Researcher: The target is an AlpA family phage regulatory protein from Betaproteobacteria.

Target sequence: MHKQIANRGVRAKEGATILGCGQSTFWRYNSTRPDFPRPRSLSARMTVWDADELIAWRDSQIRAPRRS

Starting binder sequence: SEKRRLLEEKARALEELAKRLERALAEAGSDPEHRRAIRQAIDAARRRSSSIEAFLREVEPEEFERLANDMVPILSRVIPELRERLRRLQAAQ

The two are predicted to dock like this:
Amino acid sequence: MHKQIANRGVRAKEGATILGCGQSTFWRYNSTRPDFPRPRSLSARMTVWDADELIAWRDSQIRAPRRS
Amino acid sequence: SEKRRLLEEKARALEELAKRLERALAEAGSDPEHRRAIRQAIDAARRRSSSIEAFLREVEPEEFERLANDMVPILSRVIPELRERLRRLQAAQ
């Protein structure tokens, strides 16, 4: 059962919640950050990000942010 | 809406830049650093175009104008930057 649960694919609202930011900031990250996880289309009307990739991306910013 | 049309135009401009960058990659020599720079620019253009497409699909009408107001100025700066990157990359070959 655990293998097929789609709780890893999240839409933008939930993605913003995972990152702890607002939706505007989420879309800014998605459009401007070179390493931000790429979304996948599940269907013509549904776009999702992998929740684990979003979390990993946030953690990777901890390694880099001392310069800015 | 006007902001929807603006975002669609920007997505198309980014795809055109990506296509020009692909042409530049096909014409590039074998220098791996130069080829990598071109590939990175292609990715930057396509990532932003894909983000606009996702935004247009995902954002509900009630929030669209507010969120688009944030997105349009950012993307307006990105396109000239990518055009300049394309010019520099073409000049280097």

Modeller: Every structure and outcome here is predicted, not measured in an experiment.

Researcher: What does R47L, in the binder's second helix, do?

Modeller: Predicted affinity falls. Arginine hydrogen-bonds to the backbone of target P34 and F36 and rests against R38 despite their shared charge. Leucine's side chain cannot make those bonds, a plausible cause, though the variant cannot be placed reliably.

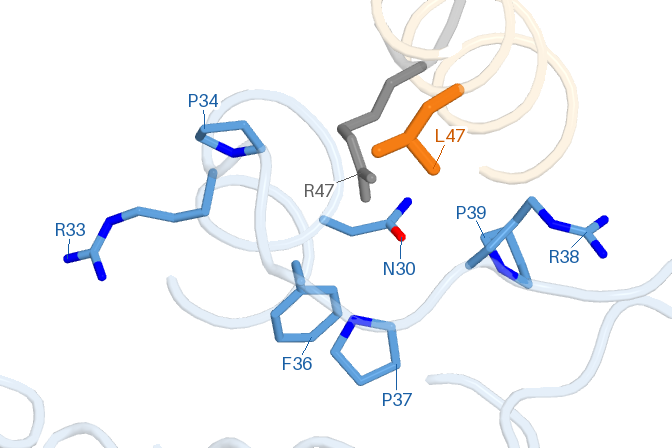
R47L near target P34, F36 and R38, with the old side chain gray, the new one orange and target residues blue. These views use one predicted model apiece and draw its polar contacts as dashes; the discussion ignores those that don't recur across predictions.

Researcher: And D70Y, in the third helix?

Modeller: It is disfavored by the calculation. Aspartate only grazes target S24. A bulky ring may fit poorly there, but the variant's binding geometry is too uncertain to tell.

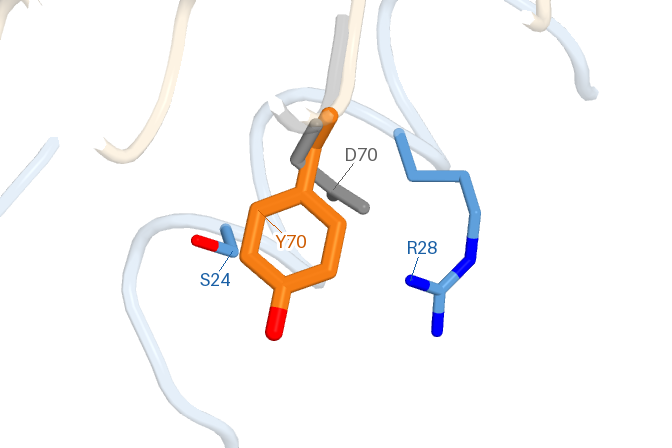
D70Y laid onto the baseline pose, beside target S24 and R28.

Researcher: What about reversing a charge on that helix with E63K?

Modeller: That is expected to reduce affinity. Glutamate hydrogen-bonds to target Q23, and losing that bond could matter, but there is no dependable pose for the lysine variant.

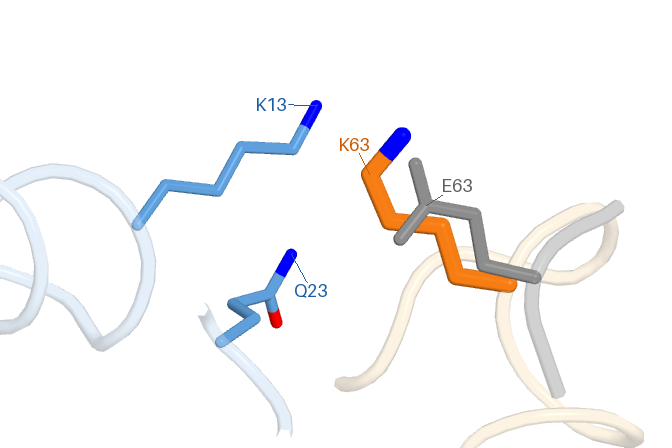
E63K superimposed on the baseline pose, with target K13 and Q23.

Researcher: How does E58D, in the second helix, fare?

Modeller: Predicted affinity hardly moves, so the start remains the baseline. Glutamate forms a salt bridge with target R11 and contacts W27 and T47. The shorter aspartate loses R11 and W27 but hydrogen-bonds to both the backbone and side chain of T47, which may compensate.

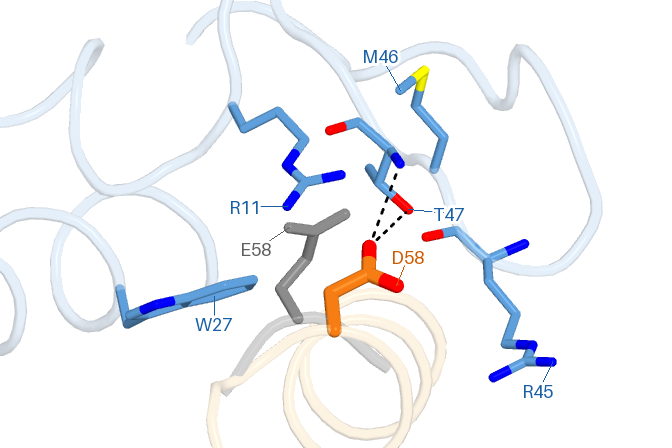
E58D with target R11, W27 and T47.

Researcher: What happens with A54I, a turn earlier?

Modeller: Predicted affinity rises sharply, and this becomes the baseline. Both residues sit against target W27 and T47, but the larger isoleucine probably fills that space more completely. Elsewhere, binder E58 gains packing against target R45 and M46, binder R47 swaps a backbone hydrogen bond from target P34 to N30, and binder R48 loses its bonds to the backbone of target S31 and T32.

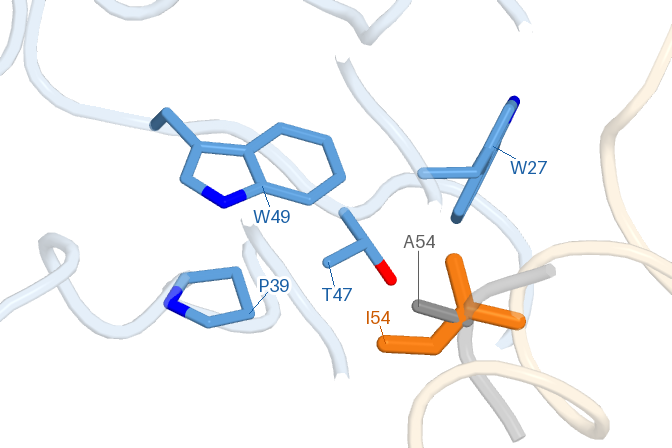
A54I among target W27, P39, T47 and W49.

Researcher: With A54I carried forward, what does D70S do?

Modeller: It is predicted to destabilize the complex. In this baseline, aspartate lies against target S24 and hydrogen-bonds to it. Serine makes only marginal contact, so it seems too short to keep the bond.

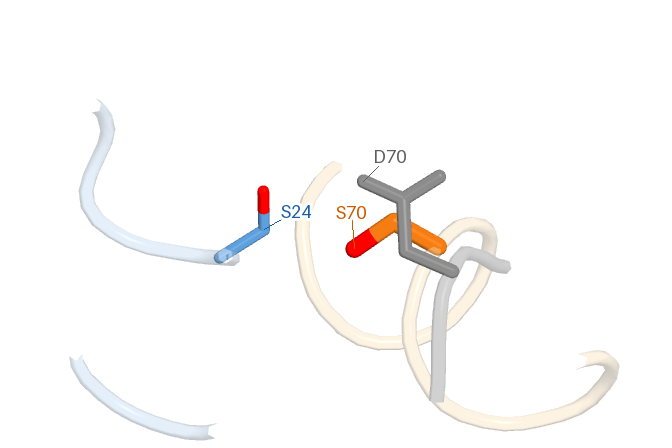
D70S beside target S24.

Researcher: And adding a hydroxyl in the second helix, with F55Y?

Modeller: The calculation strongly disfavors it. Either ring meets target W27, but nearby packing shifts: binder L67 moves from target Q23 to W27, while binder R57 and D70 stop packing against target R45 and S24, respectively. The hydroxyl may be hard to accommodate without disturbing the fit.

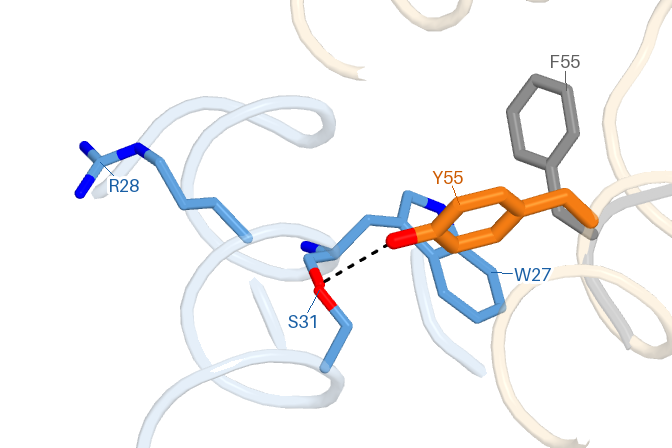
F55Y with target W27, R28 and S31.

Researcher: What comes of R48A, on the same helix?

Modeller: It is expected to enhance affinity greatly, and it joins A54I in the baseline. Arginine leans on target S31, which alanine scarcely reaches, and binder R47 gains packing against target N30, S31 and R33. Removing a long, positive neighbor may let R47 settle into this arginine-rich part of the target.

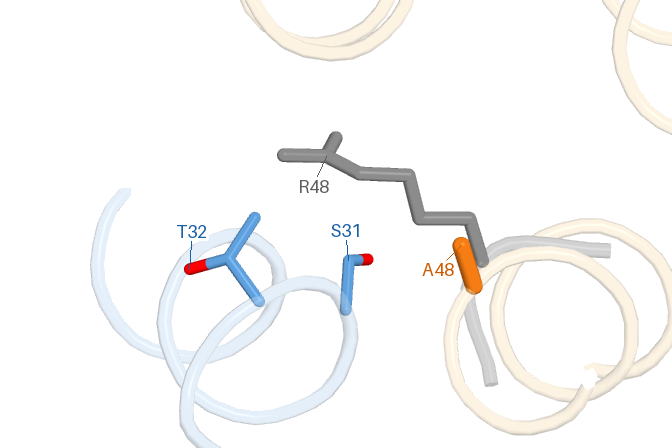
R48A beside target S31 and T32.

Researcher: How does V78L, in the third helix, compare with that baseline?

Modeller: The calculation has no clear preference, so valine stays. It just brushes target T32, and leucine makes no lasting contact, suggesting a peripheral position.

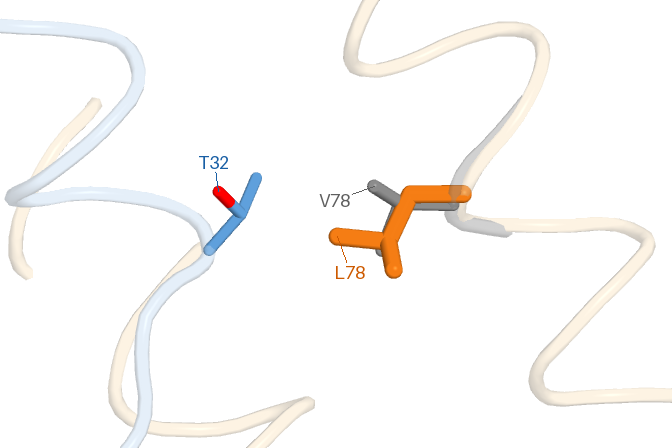
V78L near target T32.

Researcher: What about shortening an acid on that helix with E63D?

Modeller: Predicted affinity is about the same, and the baseline stands. Glutamate now has a salt bridge to target K13 as well as its bond to Q23. Aspartate hardly reaches either, so those interactions appear dispensable here.

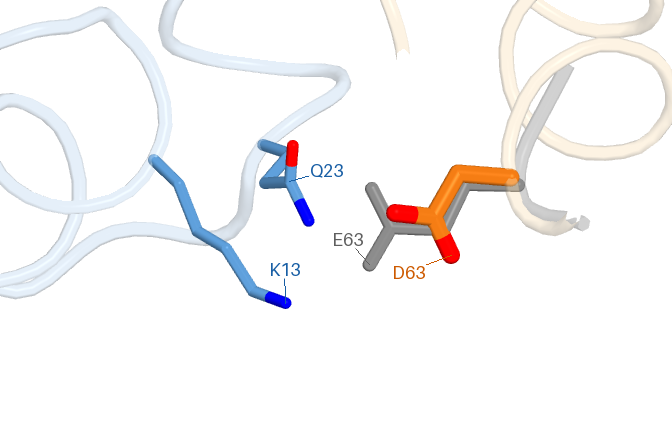
E63D with target K13 and Q23.

Researcher: And S51T, in the second helix?

Modeller: It is neutral in the calculation and is not kept. Serine nestles against target N30 and S31, hydrogen-bonding to both. Threonine loses the S31 bond but bonds to the backbone and side chain of N30 and also touches W27, apparently an even trade.

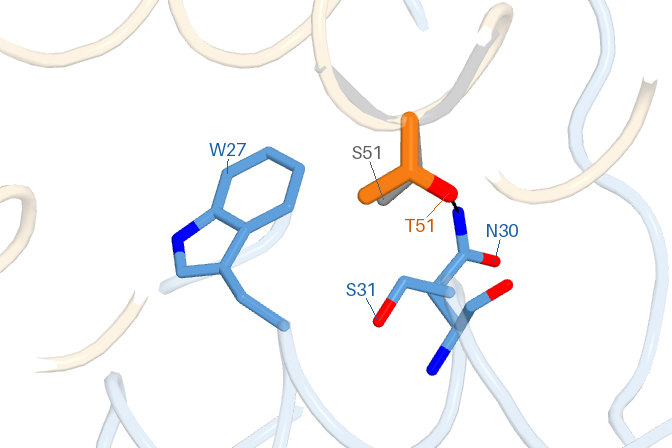
S51T among target W27, N30 and S31.

Researcher: What does I74V do in the third helix?

Modeller: Expected affinity holds steady, and isoleucine stays. Both branched side chains rest on target R28, so the extra carbon seems to add little.

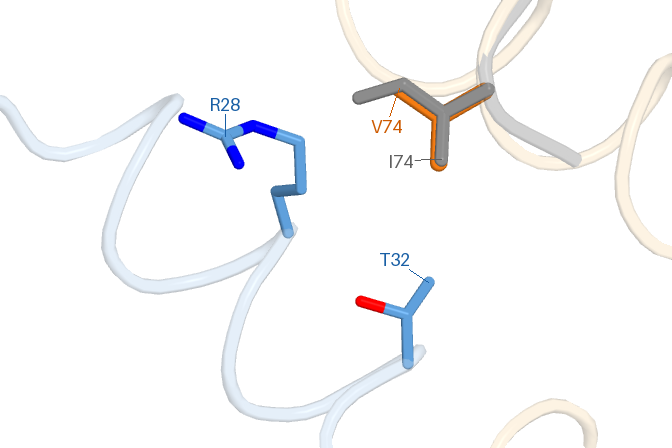
I74V beside target R28 and T32.

Researcher: How does the S51Y trial turn out?

Modeller: Predicted affinity falls steeply. No trustworthy pose emerges, but the tolerance for serine and threonine suggests that the space beside target N30 and S31 takes a small hydroxyl-bearing residue and cannot hold a ring.

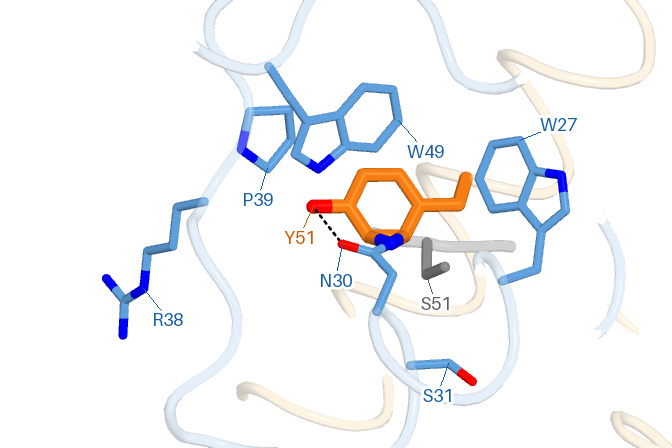
S51Y with target residues including W27, N30 and S31.

Researcher: What about R57D, a charge reversal late in the second helix?

Modeller: The complex's predicted stability is little changed, so arginine stays. Its hydrogen bond to the backbone of target A44 gives way to one from the binder's own backbone to target R45. Binder E58 also gains a bond to the backbone of target M46, perhaps offsetting the loss.

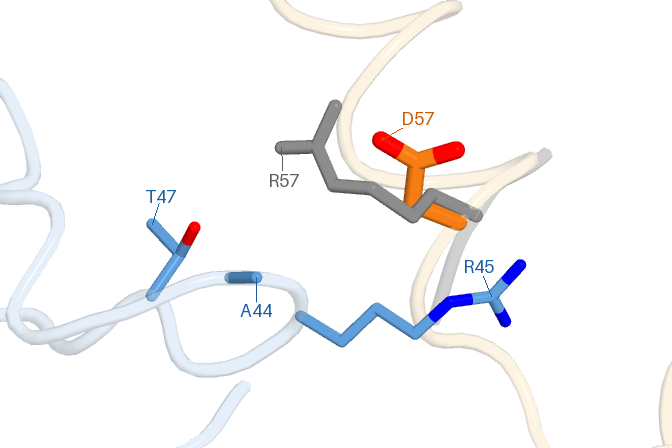
R57D near target A44, R45 and T47.

Researcher: What does E63K do on the current baseline?

Modeller: This time predicted affinity stays level, and the replacement is not adopted. Lysine gives up the links to target K13 and Q23 and puts a positive charge near K13. The contacts don't explain this tolerance, though an interface carrying A54I+R48A may depend less on this position than the start does.

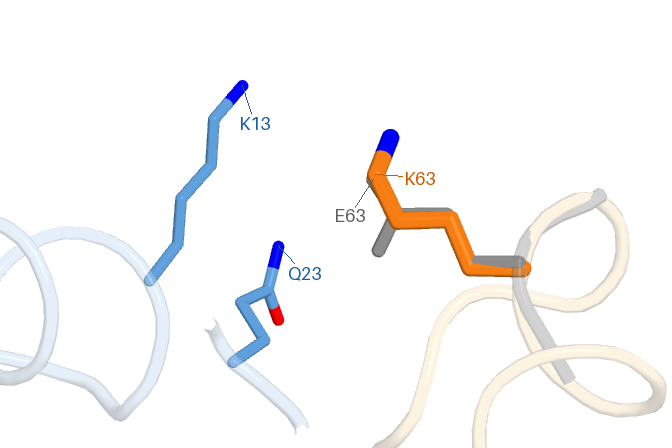
E63K beside target K13 and Q23.

Researcher: And R47W, in the second helix?

Modeller: It is predicted to destabilize the complex severely. Arginine here hydrogen-bonds to the backbone of target N30, R33 and F36. Tryptophan lies against target N30, S31, R38 and P39 but keeps only the N30 bond. Binder S51 also loses its bond to target S31, and binder E58 shifts its packing from target R45 and M46 to W27. Bulk apparently cannot replace arginine's spread of hydrogen-bond donors.

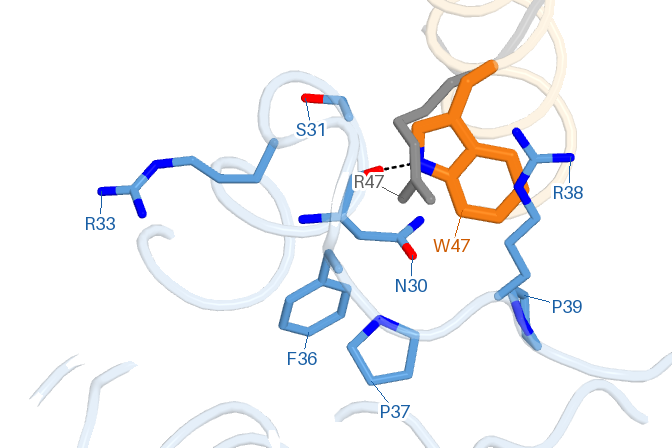
R47W among target N30, S31, R33, F36, R38 and P39.

Researcher: How does R57V fare?

Modeller: It is neither favored nor disfavored, leaving the baseline as it is. Valine trades the bond to target A44 for packing against R45, and binder E58 again gains a bond to the backbone of target M46. Together with R57D, this suggests a permissive position.

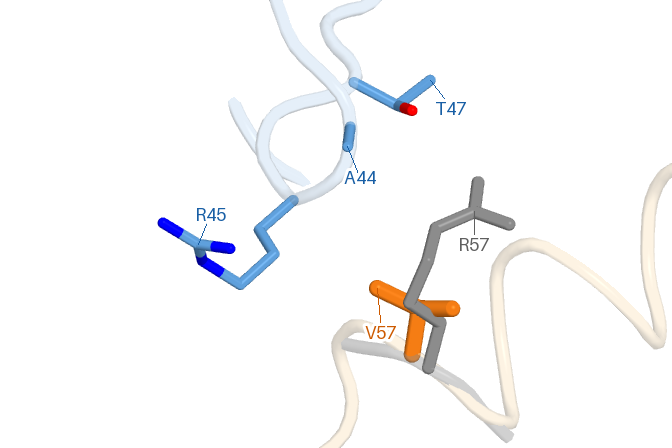
R57V with target A44, R45 and T47.

Researcher: What about the charge reversal R47E?

Modeller: It is expected to reduce affinity greatly. An acid might seem a better neighbor for target R38, but glutamate cannot donate hydrogen bonds to the backbone carbonyls of target N30, R33 and F36. The variant's placement is unresolved, so this is an inference, though missing donors would also account for the leucine and tryptophan results.

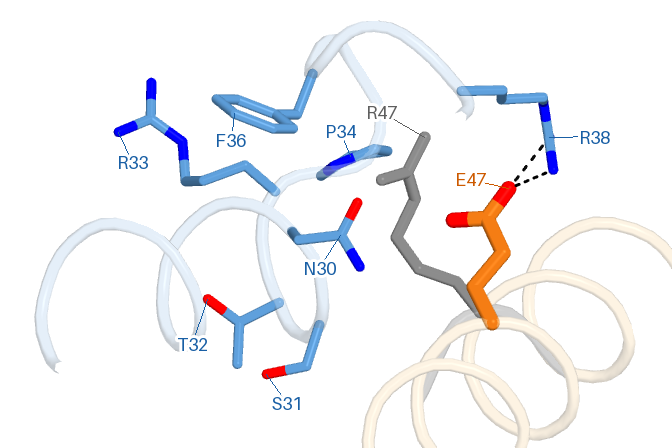
R47E near target N30, R33, F36 and R38.

Researcher: Which design ranks best overall?

Modeller: The one carrying A54I+R48A. The calculation strongly favors it over the start, and its interface is predicted with confidence.

Final binder sequence: SEKRRLLEEKARALEELAKRLERALAEAGSDPEHRRAIRQAIDAARRASSSIEIFLREVEPEEFERLANDMVPILSRVIPELRERLRRLQAAQ

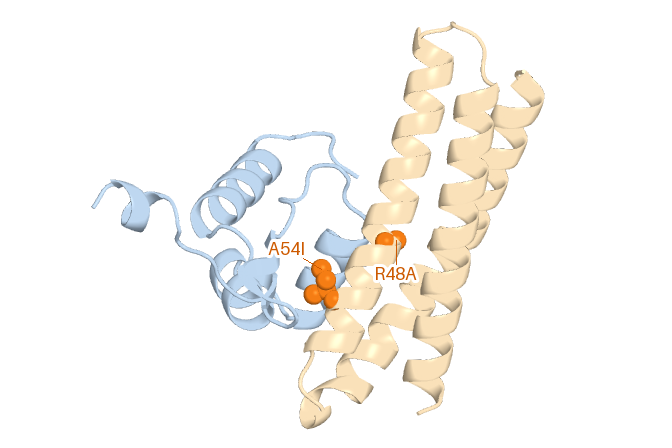
The whole final complex, with the target pale blue, the binder pale orange and the A54I+R48A side chains as orange spheres.

Researcher: So what does this target want from a binder?

Modeller: The predictions favor a hydrophobic patch around target W27, formed by binder I54, F55, V59 and M71, with isoleucine much preferred to alanine at 54. They also favor arginine at binder position 47 to bond with the target backbone, alanine over arginine at 48, serine or threonine at 51, and aspartate at 70 to reach target S24.

Binder positions 57, 58, 74 and 78 tolerate the replacements tried, as does 63 once A54I+R48A is present. The predictions argue against replacing binder R47, putting tyrosine at 51, 55 or 70, or shortening D70 to serine.